# Mutating an antibody Fv against a DnaA N-terminal domain

A tryptophan on one of the target's helices marks this site, offering both a broad ring for packing and a hydrogen-bond donor. The target is a DnaA N-terminal domain-containing protein from Clostridiaceae, and the binder is an antibody Fv. All structures and binding changes here are computed, not measured.

Target sequence: MNAQLKEMWEKTLNILKGELSEVSFNTWIKSAEPMAMDDKTVRFGVPNDFTREILESRYKDLIMNGIKLITSKKYNIEFYILSDDQAEEEVVKESIEINKRGSVIPNDE

Starting design: VH: EVQLVESGGGLVQPGGSLRLSCAASEFTSKPHIMSWVRQAPGKGLEWVSVILLSGKTLYADSVKGRFTISRDNSKNTLYLQMNSLRAEDTGVYYCARDESISREYWGQGTLVTVSS VL: DIQMTQSPSSLSASVGDRVTITCQASQDYIYILNWYQQKPGKAPKLLIFDIDNLQTGVPSRFSASGSGTDFTFTISSLQPEDIATYYCHQLSESSSTFGQGTRLEIK

Predicted structure:
């Protein structure tokens, strides 16, 4: 994770902590992990599909506005499920023969 | 300002079918969590069904196997297909759309009466 | 499905009273828990979202708290315009359910 992205997100978290109760912040906002940022978009990993649903439907605009306060720029916010699917996607990018995450043969027993 | 308008309610005999529609006044390019909620006369609210962003659907036990929620994003419209209707399905049916942090939208409801 | 047991079912109180309504979930689960106000002939209005966050434009006399399976909604000083029925509601990955409701009246 880019050091500038991490610093931006930590500053954003401090703002969002003031906007939400501790329970809501810890349950939903803290579950989002910043993965990547380009000039238009910030991408977050999330632990499961229900968390993605809630962040997308309820908290996306809050996160976007918090980032805008820190960066002075409006970013698109994208959420991706960060699980075995994320690990599989990285392996597919690097190998043609990975084919099955469950077949972790090169790295498995 | 978004307005949700339900339609398709009416009087139907037990065992019959109805299809409810909920149209939004403004087109939106992003998906929303949307729901059907009903209220029998003089009774409390019952969440009937919800369709999530992914398209996954949830139903109250009392309607599973009889009701189907769906949406047509190109028409900005939510539907509830109600089959094998029973007297206890009588009530006002609201649609609701989950918005970002500051707002939900609710329709004004459409009346369904299941009676002989 | 997660059931929400709300109490009391009805309540009479005087202007200025502190009013407390409770909801208990049948399971300790990760859900969105909201509180709604409904006045006769109207659609429900969201007052408190995600356990204890006050919705924009809702008076500060409304509050809520809770964790696990036990949730509380409070009106710190009842006003005449607070006559309504109040509901808790949960949305989880498996179900969406309302409490039975609490009808609130002024003495």
């Amino acid at each position: 994770m880019n050091a500038q992205l991490k610093e931006m997100w930590e500053k954003t978290l401090n703002i969002l902590k003031g906007e939400l109760s501790e329970v809501s912040f810890n349950t939903w906002i803290k579950s989002a992990e910043p993965m990547a940022m380009d000039d238009k978009t910030v991408r977050f990993g999330v632990p499961n599909d229900f968390t993605r649903e809630i962040l997308e439907s309820r908290y996306k605009d809050l996160i976007m506005n918090g980032i805008k306060l820190i960066t002075s720029k409006k970013y698109n916010i994208e959420f991706y499920i960060l699980s075995d699917d994320q690990a599989e996607e990285e392996v597919v990018k690097e190998s043609i023969e990975i084919n099955k995450r469950g077949s972790v043969i090169p790295n498995d027993e | 300002e978004v307005q949700l308008v339900e339609s398709g309610g009416g009087l139907v005999q037990p065992g019959g079918s109805l299809r409810l529609s909920c149209a939004a006044s403004e087109f939106t390019s992003k998906p929303h969590i949307m729901s059907w909620v009903r209220q029998a006369p003089g009774k409390g609210l019952e969440w009937v069904s919800v369709i999530l962003l992914s398209g996954k659907t949830l139903y109250a036990d009392s309607v599973k196997g009889r009701f189907t929620i769906s949406r047509d994003n190109s028409k900005n419209t939510l539907y509830l297909q109600m089959n094998s209707l029973r007297a206890e399905d009588t009530g006002v049916y609201y649609c609701a759309r989950d918005e970002s942090i500051s707002r939900e939208y609710w329709g004004q409801g459409t009346l369904v009466t299941v009676s002989s | 499905d997660i059931q929400m047991t709300q109490s009391p079912s009805s309540l009479s109180a005087s202007v200025g009273d502190r009013v407390t309504i409770t909801c208990q979930a049948s399971q300790d689960y990760i859900y969105i828990l909201n509180w709604y106000q409904q006045k006769p002939g109207k659609a429900p209005k969201l007052l408190i979202f995600d356990i204890d966050n006050l919705q924009t434009g809702v008076p500060s006399r409304f509050s809520a708290s809770g964790s696990g399976t036990d949730f509380t909604f409070t009106i710190s000083s009842l006003q005449p315009e607070d006559i309504a029925t109040y509901y808790c509601h949960q949305l989880s990955e498996s179900s969406s359910t309302f409490g039975q409701g609490t009808r609130l009246e002024i003495k």

Numbering is sequential along each chain. At the start, light-chain I30 and I32 rest against that tryptophan, target W28, while light-chain CDR-L2 hydrogen-bonds to target S21, S24, W28 and Y59. Light-chain L91 and E93 meet target F50. Heavy-chain CDR-H2 engages target E53, and heavy-chain D98 forms a salt bridge with target R58.

## Variant 1: heavy-chain L53->R / light-chain L91->F / S92->F

Are these mutations predicted to impair binding?

Prediction: Yes, severely.

Heavy-chain L53 lay against target E53 and E56, and both light-chain residues bordered target F50. Arginine might seem suited to those glutamates, but the variant cannot be placed reliably, so its contacts offer no explanation. The starting design stays.

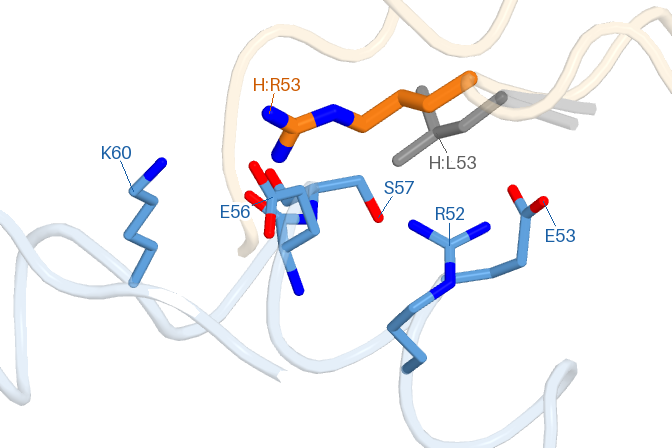
Heavy-chain L53->R laid onto the earlier pose near target E53, E56 and S57, with the old side chain gray, the new one orange and target residues blue. Throughout, dashed lines are the polar contacts of just the one model drawn; the description keeps to bonds found in a majority of the models.

## Variant 2: heavy-chain L52->F / light-chain Y31->F

True or false: this variant should bind less tightly than the best design so far.

Prediction: False; it is expected to bind more tightly.

Heavy-chain L52 only grazed target E53, whereas phenylalanine packs against target F50 and E53. Light-chain residue 31 remains peripheral, and light-chain I32 gains contact with target R58. The added aromatic packing is a plausible cause, though neither mutation is tested alone. Both are carried forward.

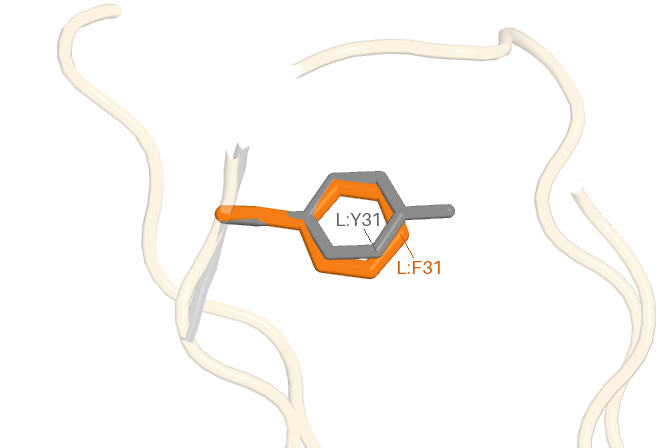
Light-chain Y31->F, with the old binder laid onto the new pose and no target residue close enough to draw.

## Variant 3: light-chain Y29->D / D50->R / I51->Q

Would the modelled Fv bind better or worse?

Prediction: Much worse, apparently.

Light-chain D50 hydrogen-bonded to target S24, W28 and Y59 and paired with target R101, which light-chain I51 also touched. No dependable pose emerges for the variant. Reversing the charge could disrupt that polar network, but the other mutations may contribute. None is kept.

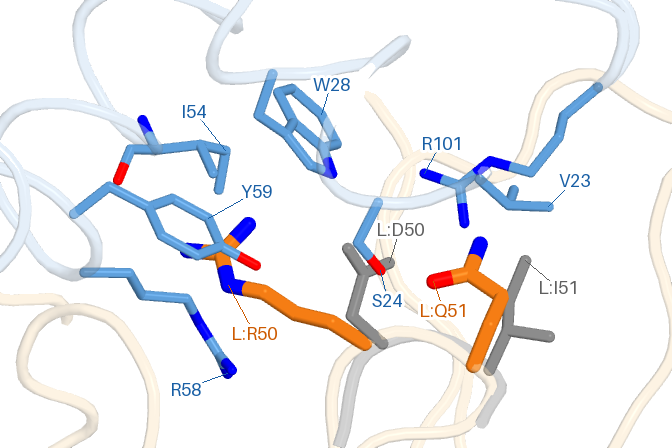
Light-chain D50->R / I51->Q laid onto the earlier pose near target S24, W28, Y59 and R101.

## Variant 4: light-chain F31->W / L91->M

Relative to the best design so far, would this pair be expected to raise or lower binding?

Prediction: Lower it, most likely.

Light-chain residue 31 still only brushes target W28, and methionine 91 merely skims target F50 and I54. Meanwhile, heavy-chain K30 loses a salt bridge to target D61, and heavy-chain S100 a backbone hydrogen bond to target S57, suggesting a shifted fit. The pair is dropped.

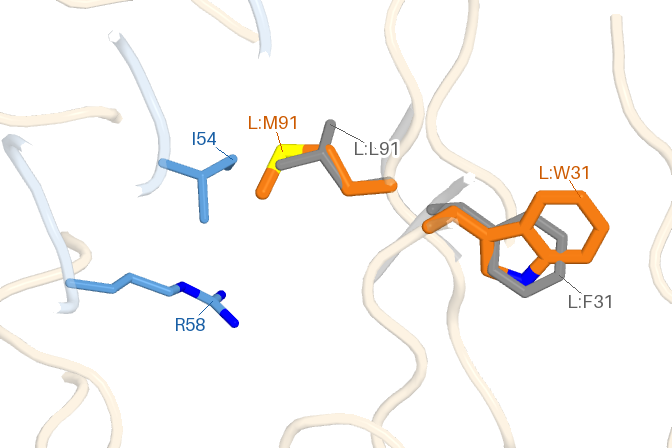
Light-chain F31->W / L91->M near target I54 and R58, with the old binder laid onto the new pose.

## Variant 5: light-chain N53->E

Would this mutation compromise the Fv's predicted hold on the target?

Prediction: Unlikely; the hold probably stays about the same.

Like asparagine, glutamate hydrogen-bonds to the backbone of target S21, but its side-chain partner switches from target S24 to S21. Elsewhere, new contacts with target S57 and N99 may offset lost packing against target R58. Asparagine stays.

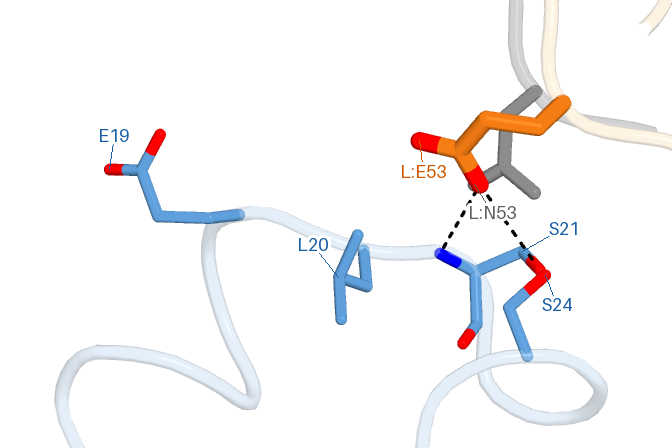
Light-chain N53->E beside target E19, L20, S21 and S24.

## Variant 6: light-chain I30->E / F31->M / I32->V

How do these mutations alter the computed interaction?

Prediction: The interaction is enhanced.

Light-chain E30 preserves isoleucine's contact with target W28, adds target F50 and hydrogen-bonds to target T51. Glutamate may fit because its carbon stem can lie against rings while its tip reaches a hydroxyl. Light-chain M31 stays marginal, and light-chain V32 keeps target W28 and I54 while releasing R58. Their separate effects are unknown, and all three are carried forward.

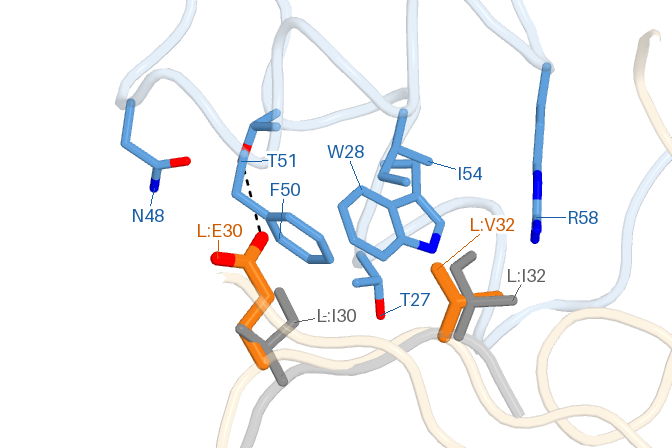
Light-chain I30->E / I32->V among target W28, F50, T51, I54 and R58.

## Variant 7: heavy-chain I101->Y

Does this mutation impair modelled binding?

Prediction: No, it improves it.

Isoleucine packed against target R58 and Y59. Tyrosine retains the backbone hydrogen bond to target R58 and spreads across target L20, Y59 and L62, probably covering this hydrophobic patch better. Light-chain F49 also settles against target R58 and Y59, and heavy-chain S100 gains a hydrogen bond to target R58, although light-chain D50 loses its bond to target Y59. The tyrosine is carried forward.

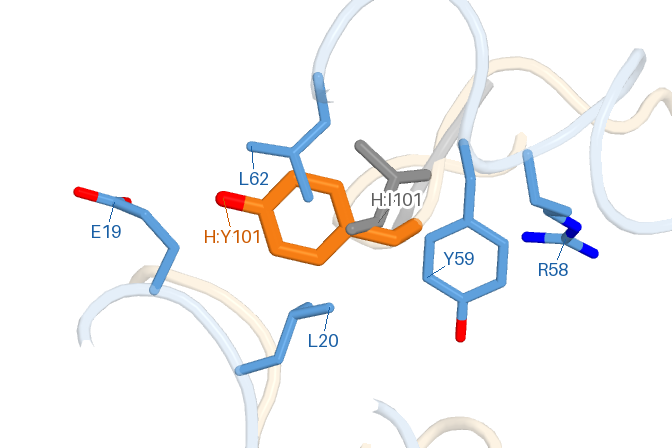
Heavy-chain I101->Y beside target L20, R58, Y59 and L62.

## Variant 8: heavy-chain F52->D / light-chain S92->K / E93->Q

True or false: predicted binding is weaker than for the best design so far.

Prediction: True, far weaker.

Heavy-chain F52 and light-chain E93 both leaned on target F50. Aspartate removes the heavy-chain ring and could put a negative charge near target E53. That explanation is tentative, since the variant has no trustworthy pose and the mutations come together. They are discarded.

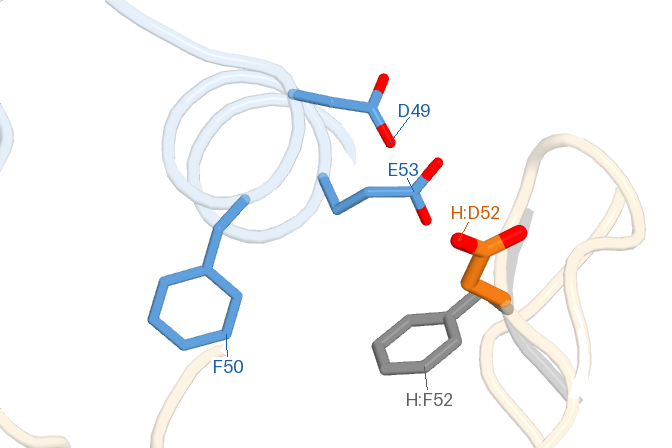
Heavy-chain F52->D near target D49, F50 and E53.

## Variant 9: heavy-chain E99->K / light-chain E30->S / L91->F

Should we expect better or worse binding after these mutations?

Prediction: Far worse.

Light-chain E30 reached target W28, N48, F50 and T51, but the shorter serine makes no lasting contact. Light-chain F91 adds target I54, and heavy-chain residue 99 remains peripheral. Target R58 also loses contacts with heavy-chain S100 and E104 and light-chain F49. Either set of losses could matter, and the variant is set aside.

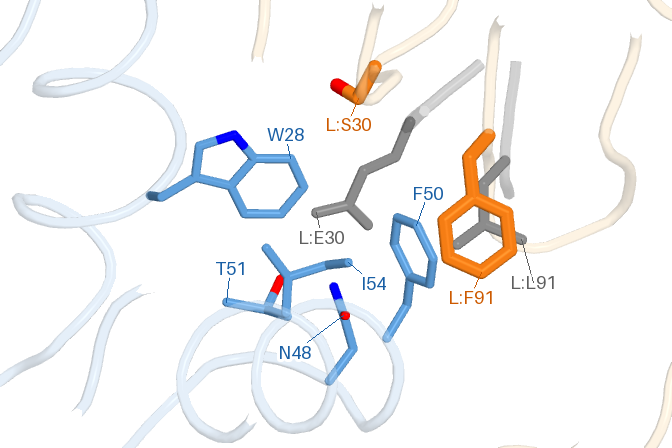
Light-chain E30->S / L91->F among target W28, N48, F50, T51 and I54.

## Variant 10: light-chain N53->E

On the best design so far, would this mutation now raise or lower predicted binding?

Prediction: Lower it, most likely.

Glutamate keeps the hydrogen bonds to target S21 and adds packing against target L20. However, target S24 loses its bonds to both this position and light-chain D50, and light-chain E30 leaves target W28. The same mutation was neutral earlier, so its cost seems to depend on the surrounding design. It is not kept.

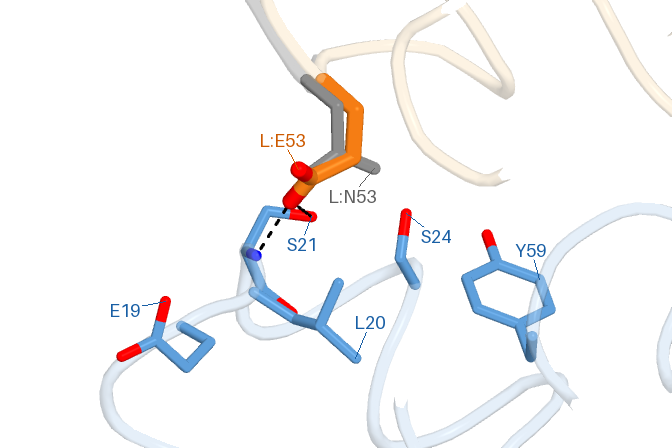
Light-chain N53->E beside target L20, S21, S24 and Y59.

## Variant 11: light-chain Y29->V

Is this mutation likely to loosen the modelled hold?

Prediction: Yes, greatly.

Neither side chain touches the target consistently, so direct contacts do not explain the result. Target R58 loses contacts with heavy-chain S100 and E104 and light-chain F49. Perhaps the tyrosine supports a loop shape that positions the whole Fv. It remains in place.

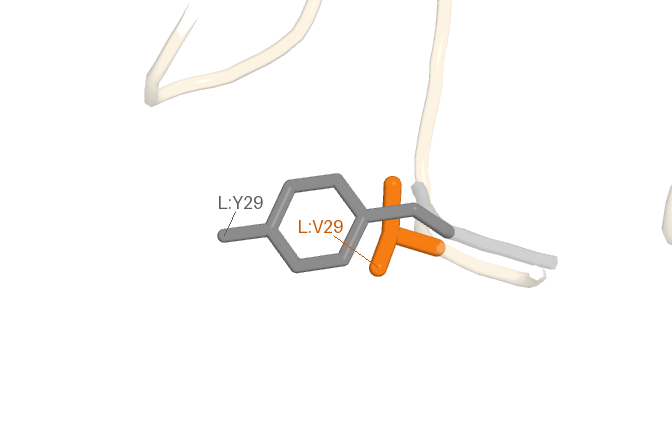
Light-chain Y29->V, with no target residue near enough to show.

## Variant 12: light-chain V32->F

State how this mutation alters the predicted interaction.

Prediction: The interaction is diminished.

Phenylalanine keeps valine's contacts with target W28 and I54 and extends to target R58 and Y59. Light-chain F49 loses those same two partners, and heavy-chain S100 loses its bond to target R58. The larger ring may therefore displace useful neighbours. Valine stays.

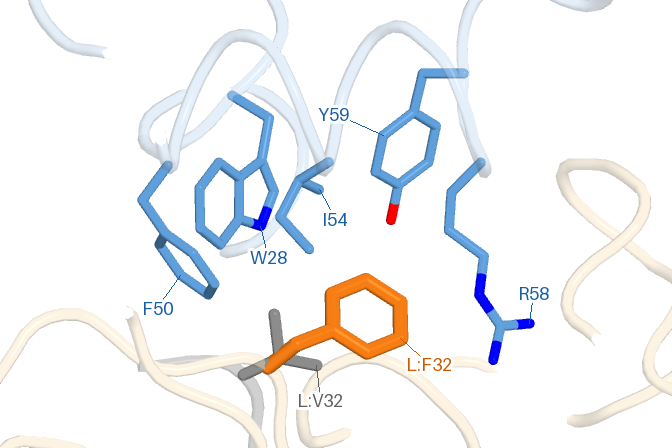
Light-chain V32->F among target W28, I54, R58 and Y59.

## Variant 13: heavy-chain Y101->F

Is binding expected to suffer from this mutation?

Prediction: No; it is left essentially intact.

Phenylalanine retains packing against target L20 and Y59 and the backbone bond to target R58, though not the contact with target L62. This suggests that the ring matters more than its hydroxyl. The best design so far keeps tyrosine.

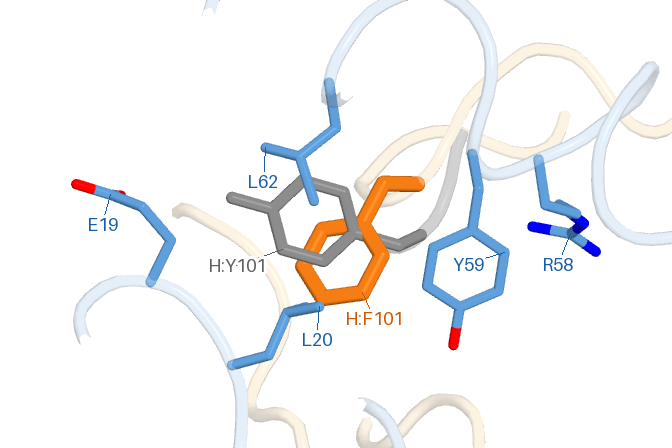
Heavy-chain Y101->F beside target L20, R58, Y59 and L62.

## Variant 14: light-chain N53->E / E93->S

True or false: this pair weakens computed binding.

Prediction: True, by a wide margin.

Glutamate at light-chain 53 touches target L20 and bonds to target S24 but lets go of target S21. Serine at light-chain 93 still meets target F50. Heavy-chain E104 loses its salt bridge to target R58, and light-chain D50 its backbone bond to target S24. The drop exceeds that for N53->E alone, suggesting that E93->S adds a cost here. Neither is kept.

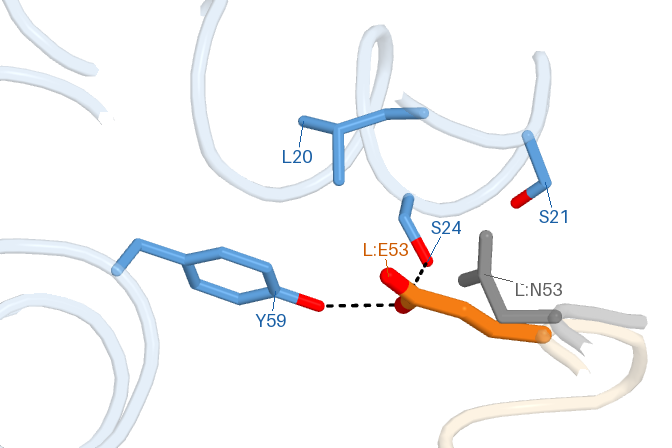
Light-chain N53->E near target L20, S21, S24 and Y59.

## Variant 15: heavy-chain E104->P / light-chain D52->E / L91->F

Would predicted binding be better or worse?

Prediction: Much worse.

Proline cannot replace the salt bridge from heavy-chain E104 to target R58. Light-chain residue 52 trades its hydrogen bond to target S21 for packing against target S21 and V23, and light-chain F91 again adds target I54. The extra packing apparently fails to repay the lost polar contacts. The variant is dropped.

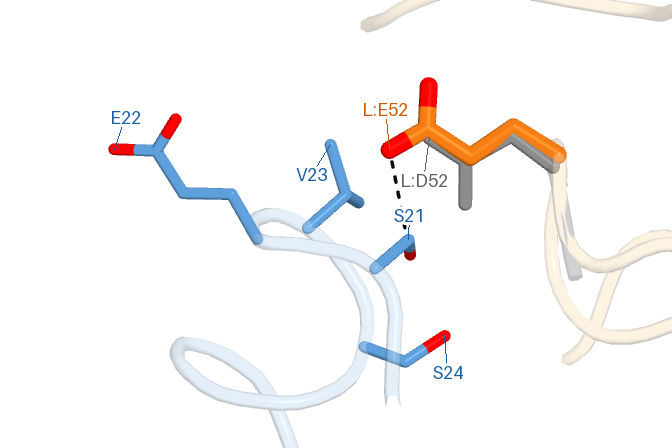
Light-chain D52->E beside target S21, E22, V23 and S24.

## Variant 16: heavy-chain L53->K / light-chain M31->V / N53->L

Would these mutations be expected to raise or lower binding?

Prediction: Lower it sharply.

The heavy-chain lysine keeps a backbone bond to target E53 and contact with target E56, but loses leucine's packing against target E53 and S57. The light-chain leucine touches target L20 but gives up asparagine's hydrogen bonds to target S21 and S24. Light-chain residue 31 stays marginal. Losses on both chains could contribute, and nothing is carried forward.

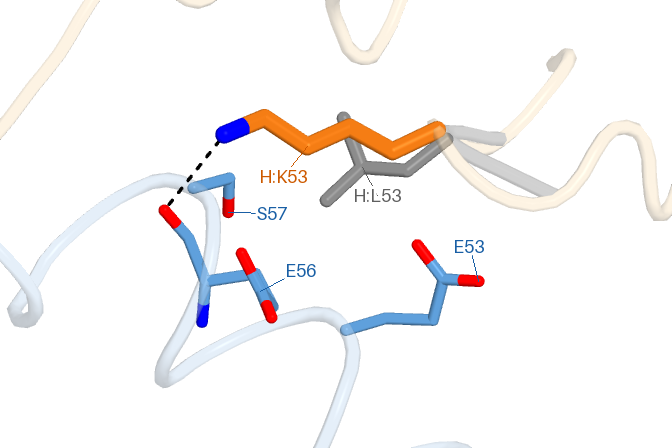
Heavy-chain L53->K beside target E53, E56 and S57.

## Variant 17: heavy-chain S100->Y / light-chain M31->F

Would this pair compromise the computed hold on the target?

Prediction: Yes, it likely would.

Tyrosine exchanges serine's hydrogen bond to target R58 for packing against target D61 and L62. Light-chain residue 31 still only grazes target W28 and F50, while light-chain F49 parts from target R58 and Y59. Disturbance around that arginine may outweigh the gains. The pair is set aside.

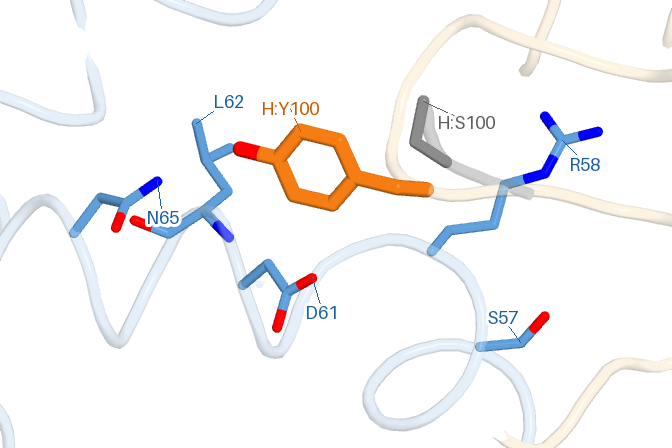
Heavy-chain S100->Y near target R58, D61 and L62, with the old binder laid onto the new pose.

## Variant 18: heavy-chain S100->D / light-chain D52->Y / N53->F

How does the modelled interaction respond to these mutations?

Prediction: It is greatly diminished.

The new light-chain rings lie against target E19, L20 and S21, replacing hydrogen bonds to target S21 and S24. Heavy-chain D100 keeps its backbone bond to target R58 but sits near the like-charged target D61. Both repulsion and lost hydrogen bonds are plausible causes. The mutations are not kept.

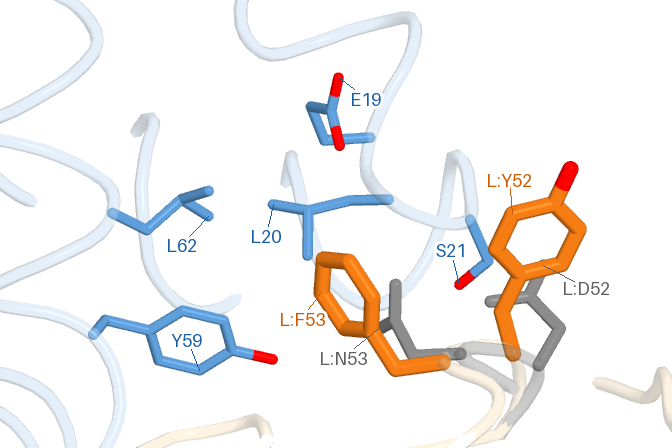
Light-chain D52->Y / N53->F near target E19, L20 and S21, with the old binder laid onto the new pose.

## The final design

Variant 7 is the best overall, with far better predicted binding than the start. It carries heavy-chain L52->F / I101->Y and light-chain I30->E / Y31->M / I32->V.

Final sequence: VH: EVQLVESGGGLVQPGGSLRLSCAASEFTSKPHIMSWVRQAPGKGLEWVSVIFLSGKTLYADSVKGRFTISRDNSKNTLYLQMNSLRAEDTGVYYCARDESYSREYWGQGTLVTVSS VL: DIQMTQSPSSLSASVGDRVTITCQASQDYEMVLNWYQQKPGKAPKLLIFDIDNLQTGVPSRFSASGSGTDFTFTISSLQPEDIATYYCHQLSESSSTFGQGTRLEIK

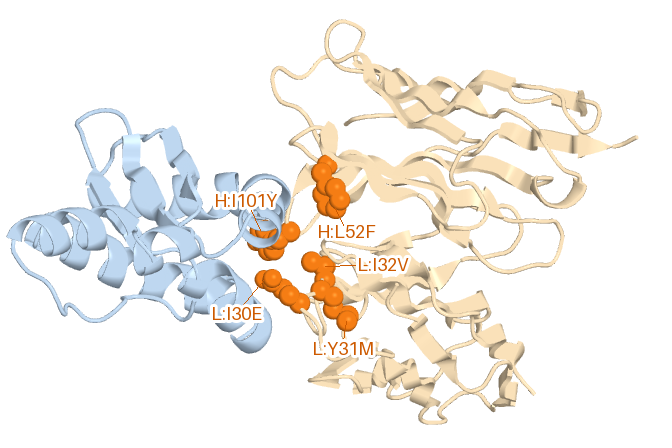
The whole final complex, with the target pale blue, the binder pale orange and side chains that differ from the start as orange spheres.

## What this target wants from a binder

The predictions favor an aromatic ring at heavy-chain 101, over target L20 and Y59, with tyrosine and phenylalanine serving about equally. Beside it, target R58 is held by acidic heavy-chain D98 and E104, small heavy-chain S100 and aromatic light-chain F49. Several weaker variants lose part of this arrangement.

Around target W28 and F50, the favored combination is phenylalanine at heavy-chain 52, glutamate at light-chain 30 and a compact aliphatic residue at light-chain 32, although each arrived alongside other mutations. Target S21 and S24 appear best matched by the short hydrogen-bonding side chains of light-chain D50, D52 and N53.

Single mutations argue against light-chain V32->F, Y29->V and, in the final setting, N53->E. Evidence from combined mutations, which is less certain, disfavors replacing light-chain L91 or E93, a positive charge at heavy-chain 53 or light-chain 50, aspartate at heavy-chain 52 or 100, and hydrophobic residues at light-chain 52 or 53. Overall, the predictions favor added packing that leaves the contacts with target S21, S24 and R58 largely in place.